Researcher: The target is a DUF4178 domain-containing protein from Janibacter anophelis, possibly just one domain of it.

Target sequence: MRWPWSRREASNGDAPALAASPDHAKVVALQGLQQGGVVLWGDYELTVLGRLDLMEDGSRWTELIVADGQGTRCWVGVESDAASPVTFWYELPGGQLESGSVGDPELGVGGVTYRLDERGTASFTAVGSTGTAASGSADWVDYHADGGQLLGCERFGDEWEVHLGQVVPPSELTIRPGAGA

The starting minibinder has 93 residues: MEEKLTIEELKEEILELAEKLIEETEDEKKKETYKELYEFVKEVKESDANNPEILKKMEDIMFLLKVQRMFDGSNSSLLALIKEFKQLQNKKE

Predicted complex (target, then binder):
């Protein structure tokens, strides 16, 4: 589950150096956030239960598994490039699609058509409570819809997990490392 | 070990969450979705517990309402579940 690769401006020449902006600092804090750390988002206090670090062909990203005080789980996607957007996700109950199968060019959920952006297979390591093995490989398939809605699929074992996601501006987040961090 | 809520507990929780969303939400289209859901769930009866598909849909709806308060984003998943819930109720008729 990654921010969709909408377009890389390879011809842009030098990308701006990572400025010490407040938003970049928040993304860097998320990149290093460990089990027991906290993400504040609006009125929600989300505690990191576990962390997945993924790599494919030299490209790296992190998925944080977080929950509120009632145990409602969601996922935070963090790219290695601190200029990239942060994404939040929740798992589709039952994992069921209205039309299509994971890997198809189009999927349907809630009357919304999602179009395939990218797919791959990454290696991962897991720390804390992730519901996966401690390491292995994961298949992934990412989609988007009009209006910027995201659908991400991951398979750590035999079954696909389907998530719905959105971009969250880092300015909406406050990051607190855990006591041991 | 997960403990399952009764249909009445699910109904009460869903109605409470929907009321909070109706009050908190500024987007009129989202607000109408939550109002429609509220009226639909209000009609749920204890006898509906005999249909395990209805219970499952109510559990899924409750989860989505919790995440909707967090995300304040697309209603696509909720709209899908409301559509399926309406279809299950129509089969009873």

Where does it sit?

Modeller: On a patch of target strands bearing W41, Y44, F88 and Y90, bordered by loop residues such as Q70 and P93. The binder meets it mainly with helix 4. All structures and binding effects here are computed predictions, not laboratory measurements.

Researcher: Each trial mutates the working design, the best binder so far. First claim: the D60E and F63N variant is predicted to bind about as well as the start. True or false?

Modeller: True, so the start stays. Binder E60 rests on target P93, as D60 does. Binder F63 lies against target T72, Y90 and P93; N63 gives up P93 but hydrogen-bonds to T72. The pose shifts, making and breaking other contacts, so gains may offset losses.

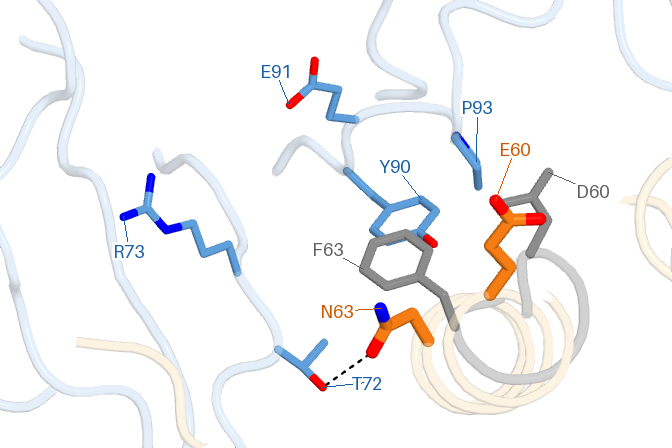
F63N and D60E near target T72, Y90 and P93, with old side chains gray, new ones orange and target residues blue. Only one of the repeated predictions is pictured each time, with dashes for its possible hydrogen bonds; the discussion ignores those that don't recur across predictions.

Researcher: True or false: M70L with A80F would favor binding in the predictions.

Modeller: False; it would disfavor it. Binder M70 nestles against target W41, Y44 and C74, while A80 has no steady contact. The variant has no reliable pose. Branched leucine may fit less well than flexible methionine, or the bulky F80 may interfere.

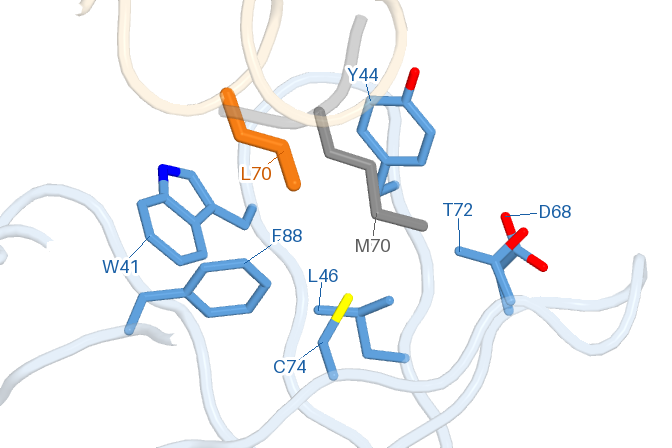
M70L among target W41, Y44, L46 and C74.

Researcher: How does K66R with Q68E stack up against the working design?

Modeller: Far ahead in predicted binding, and it becomes the working design. Binder K66 only grazes target Q70 and T72, whereas R66 lies against Q70, perhaps helped by its broad guanidinium group. Binder Q68 brushes target Y90, and E68 has no steady contact. These small differences don't fully explain the gain, and neither mutation can claim it alone.

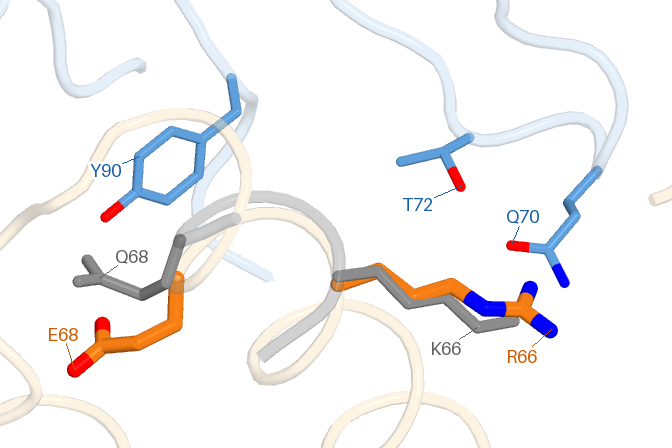
K66R and Q68E with target Q70, T72 and Y90.

Researcher: Does predicted binding survive E13M and F71H intact?

Modeller: No, it weakens greatly, leaving no dependable pose. Binder E13, in helix 1, only skims target Q70, but F71 sits among target W41, C74, F88, W89, Y90 and Q166. Smaller, more polar histidine probably suits that aromatic pocket poorly.

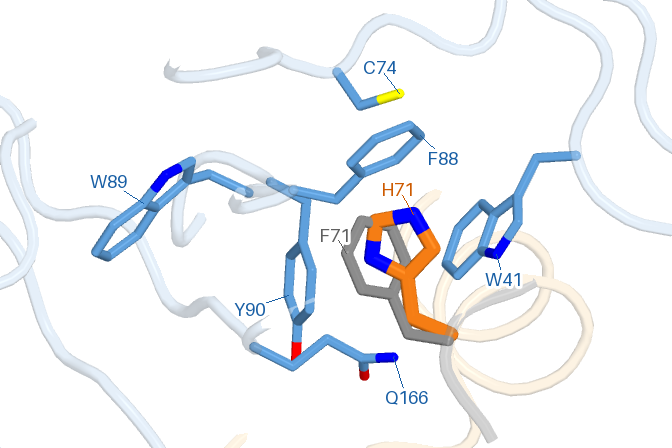
F71H, overlaid on the earlier pose, among target W41, F88, W89 and Y90.

Researcher: Say we engineer in Y38F and S77P. Gain, loss or no real change?

Modeller: A large predicted loss, with no trustworthy placement. Binder Y38, in helix 2, has no steady target contact. S77, in helix 5, lightly touches target L92, V109, G110 and L164. Proline restricts the backbone and lacks an amide hydrogen, so it may distort that helix.

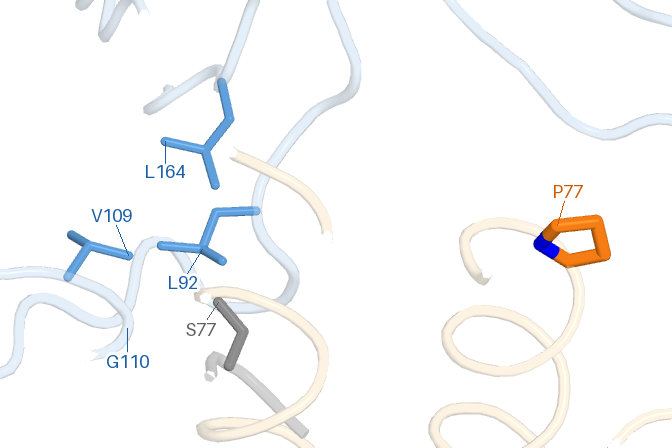
S77P, overlaid on the earlier pose, near target L92, V109, G110 and L164.

Researcher: Is predicted binding preserved, improved or reduced following E13K with S77P?

Modeller: Greatly reduced, and the pose is again uncertain. E13K reverses a binder charge at the edge of the site, near target Q70, but the recurring proline could be enough to explain this.

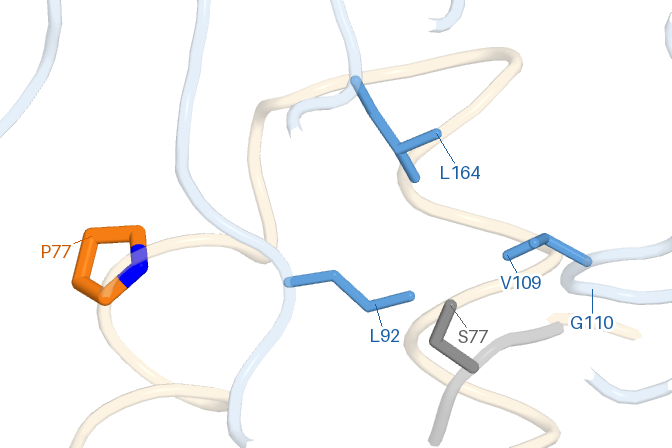
S77P, overlaid on the earlier pose, beside target L92, V109, G110 and L164.

Researcher: Claim: the E46P and S77P variant and the working design bind about equally.

Modeller: False; it is predicted to bind far worse, with no clear pose. Binder E46, in helix 3, has no steady target contact, though proline there could strain the fold. Three different partners now give the same result with S77P, which points toward it without isolating it.

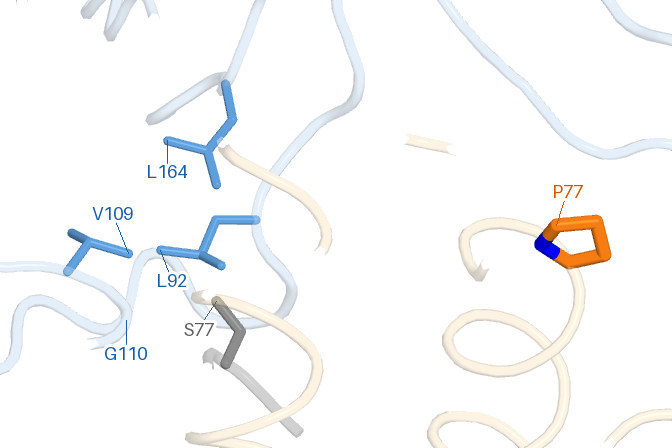
S77P, overlaid on the earlier pose, with target L92, V109, G110 and L164.

Researcher: True or false: R66K with E84Y would favor binding.

Modeller: False; the predictions strongly disfavor it. Binder residue 66 trades its contact with target Q70 for one with T72. Binder E84 hydrogen-bonds to target Q96, whereas Y84 finds no steady partner. Despite some new contacts elsewhere, binder F71 also loses target C74 and W89. Either mutation could be responsible.

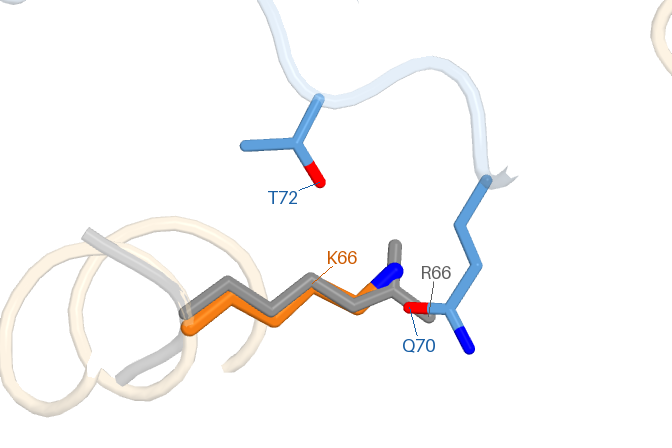
R66K beside target Q70 and T72.

Researcher: How does M70A with E84A compare?

Modeller: Far behind in predicted binding, with no reliable pose. In the working design, binder M70 spans target W41, Y44, L46, D68 and T72. Alanine's methyl group probably leaves much of that surface uncovered, and binder A84 cannot replace the side-chain hydrogen bond to target Q96.

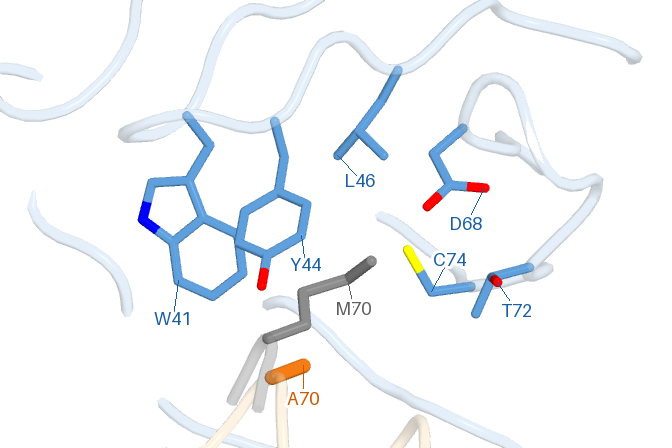
M70A, overlaid on the earlier pose, among target W41, Y44, L46, D68 and T72.

Researcher: Does predicted binding survive M62Y and R66Q intact?

Modeller: No, it falls sharply, and the placement becomes uncertain. Binder M62 has no steady target contact, but a tyrosine ring might crowd its neighbors. Glutamine at binder position 66 is shorter than arginine and uncharged, so it may not sustain the contact with target Q70.

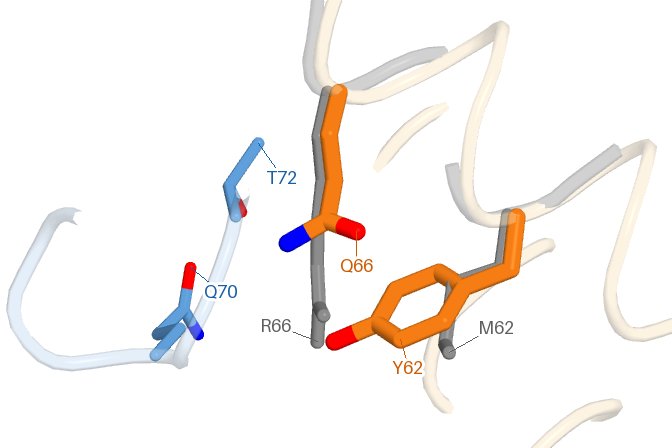
R66Q and M62Y, overlaid on the earlier pose, with target Q70 and T72.

Researcher: Say we introduce D60V and F71R. Gain, loss or no real change?

Modeller: A large predicted loss, without a convincing pose. Binder D60 rests on target P93, and valine is less suited to a helix. The likelier cost is F71R, which brings a charge to where the binder's ring meets the target's aromatic pocket.

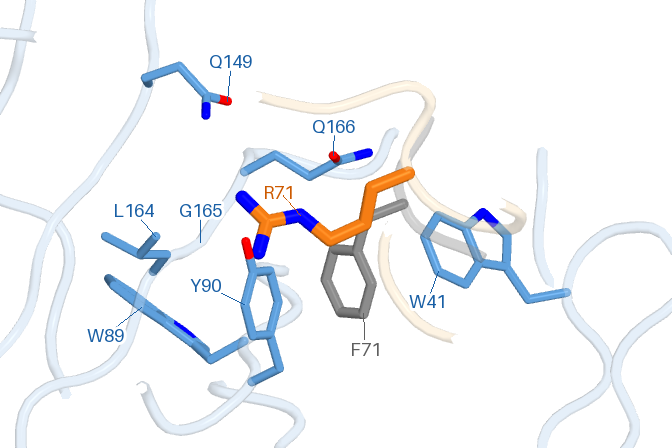
F71R, overlaid on the earlier pose, near target W41, W89, Y90 and Q166.

Researcher: Is predicted binding preserved, improved or reduced by E13L with F71Q?

Modeller: Much reduced, with no dependable pose. Binder E13 is peripheral, so suspicion falls on glutamine at 71, whose polar amide seems a poor substitute for a ring against target W41, F88 and Y90.

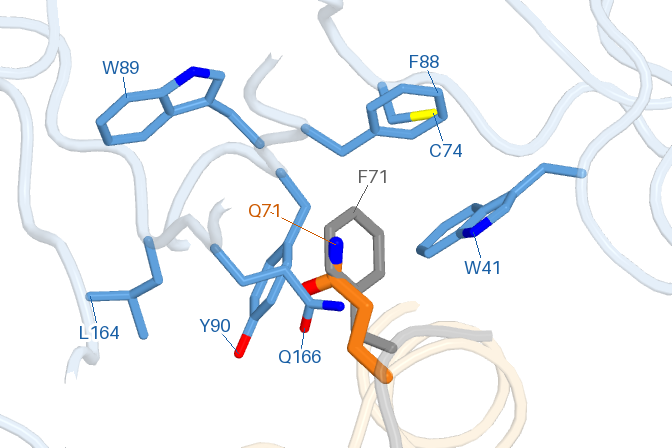
F71Q, overlaid on the earlier pose, among target W41, F88, W89 and Y90.

Researcher: Claim: the F63M and F71I variant binds about as well as the working design.

Modeller: False; it is predicted to bind far worse, and its pose is unreliable. Both side chains stay hydrophobic, but the binder loses one ring against target T72, Y90 and P93 and another in the pocket. Shape may matter as much as hydrophobicity.

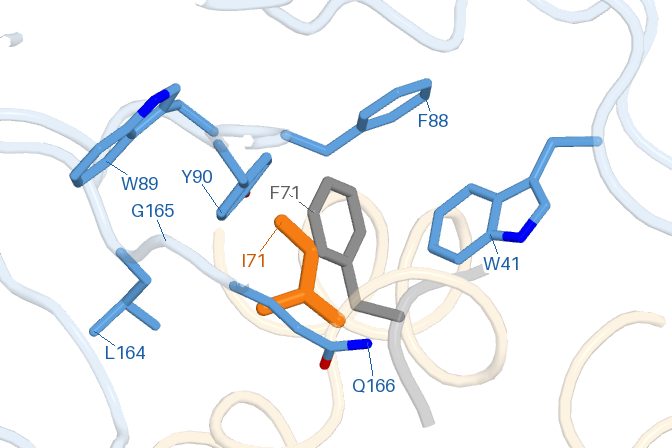
F71I near target W41, F88, W89 and Y90.

Researcher: True or false: E13K with R69L would favor binding.

Modeller: False; predicted binding is far weaker, with no clear pose. Binder E13 and R69 only brush target Q70 and Y44, respectively, so the contacts don't explain a drop this large.

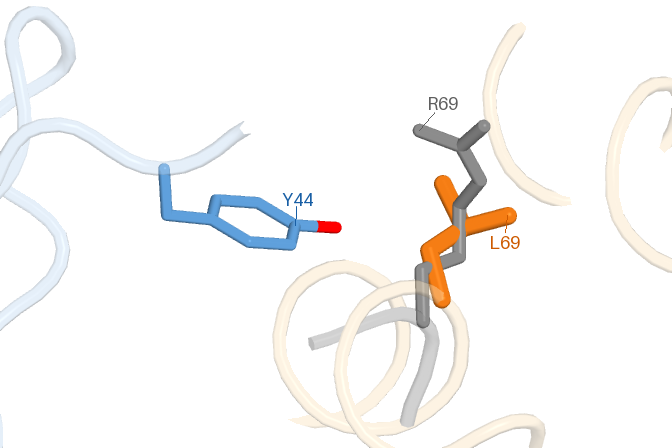
R69L, overlaid on the earlier pose, beside target Y44.

Researcher: How does L64E with R66Q stack up?

Modeller: Far behind in the predictions, and without a trustworthy placement. Binder L64 leans on target P93, a nonpolar contact that a carboxylate probably serves poorly. The binder also gives up the arginine against target Q70, so the two costs can't be separated.

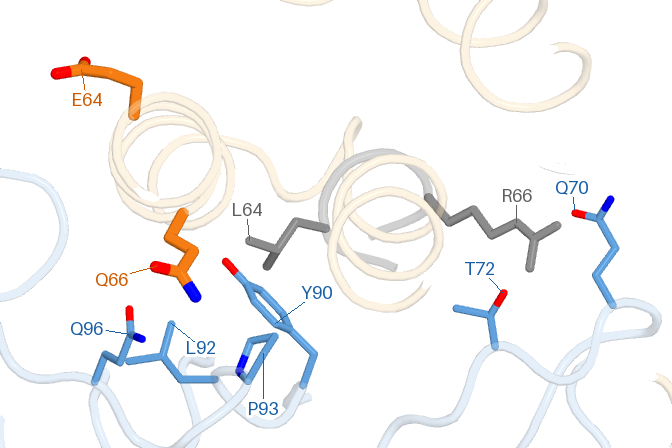
R66Q and L64E, overlaid on the earlier pose, near target Q70, T72, Y90 and P93.

Researcher: Does predicted binding survive D60G and F71L intact?

Modeller: No, it weakens greatly, and no reliable pose emerges. Glycine removes the binder side chain touching target P93 and may loosen helix 4. Leucine at 71 is hydrophobic but lacks a flat ring, which may leave the target's pocket poorly filled.

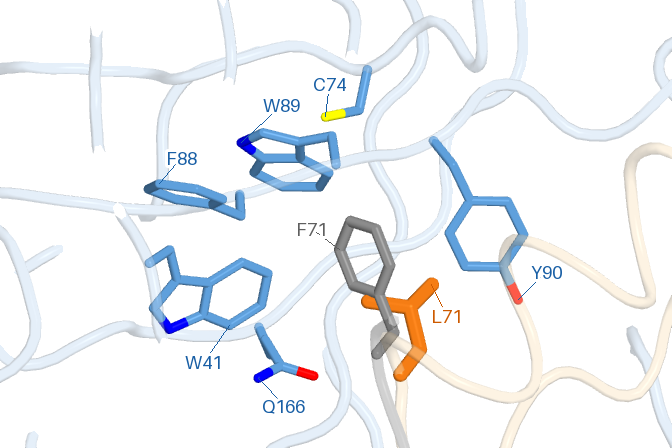
F71L, overlaid on the earlier pose, among target W41, F88, W89 and Y90.

Researcher: Say we engineer in M62L and D72N. Gain, loss or no real change?

Modeller: A predicted gain, and this becomes the working design. Neither binder position holds a steady target contact, before or after. Yet binder S76 and S77 gain backbone hydrogen bonds to target Y90, and S76 also bonds to target Q149. Removing a charge from the binder's loop at 72, or repacking around 62, may help seat helix 5.

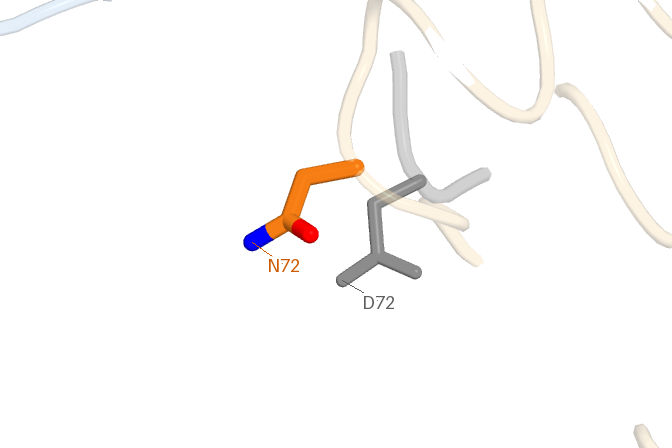
D72N, with no target residue close enough to be drawn.

Researcher: Which design is best overall?

Modeller: That one, carrying M62L, K66R, Q68E and D72N. It is predicted to bind far better than the start, with a confidently modelled interface.

Final sequence: MEEKLTIEELKEEILELAEKLIEETEDEKKKETYKELYEFVKEVKESDANNPEILKKMEDILFLLRVERMFNGSNSSLLALIKEFKQLQNKKE

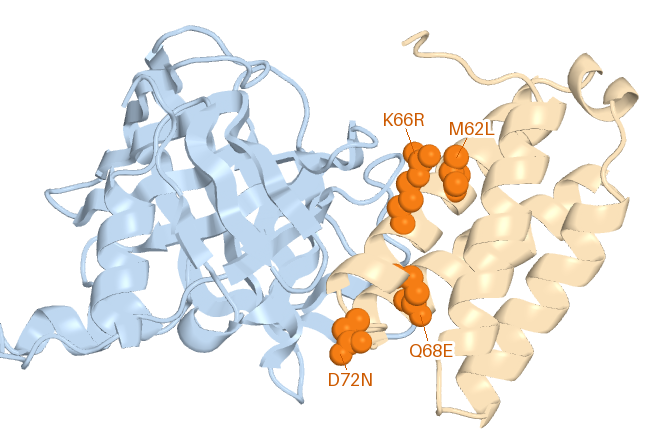
The final complex, with target pale blue, binder pale orange and side chains that differ from the start as orange spheres.

Researcher: So what does this target want from a binder?

Modeller: The predictions favor a hydrophobic face on helix 4: phenylalanine at 71 in the target's aromatic pocket, flexible methionine at 70 against target W41 and Y44, and binder F63, L64 and V67 covering target Y90 and P93. Position 63 has some latitude, since asparagine is tolerated alongside D60E.

Around that face, they favor arginine at 66 against target Q70 and keeping binder R69, which ends up hydrogen-bonded to target Y44. In helix 5, binder S76 and S77 offer backbone bonds to target Y90, while L79 rests on target G110 and V112.

They disfavor variants that replace binder F71, M70, R66 or E84, put a charge at 64 or place proline at 77. Every trial pairs two mutations, so these single-position preferences remain inferences.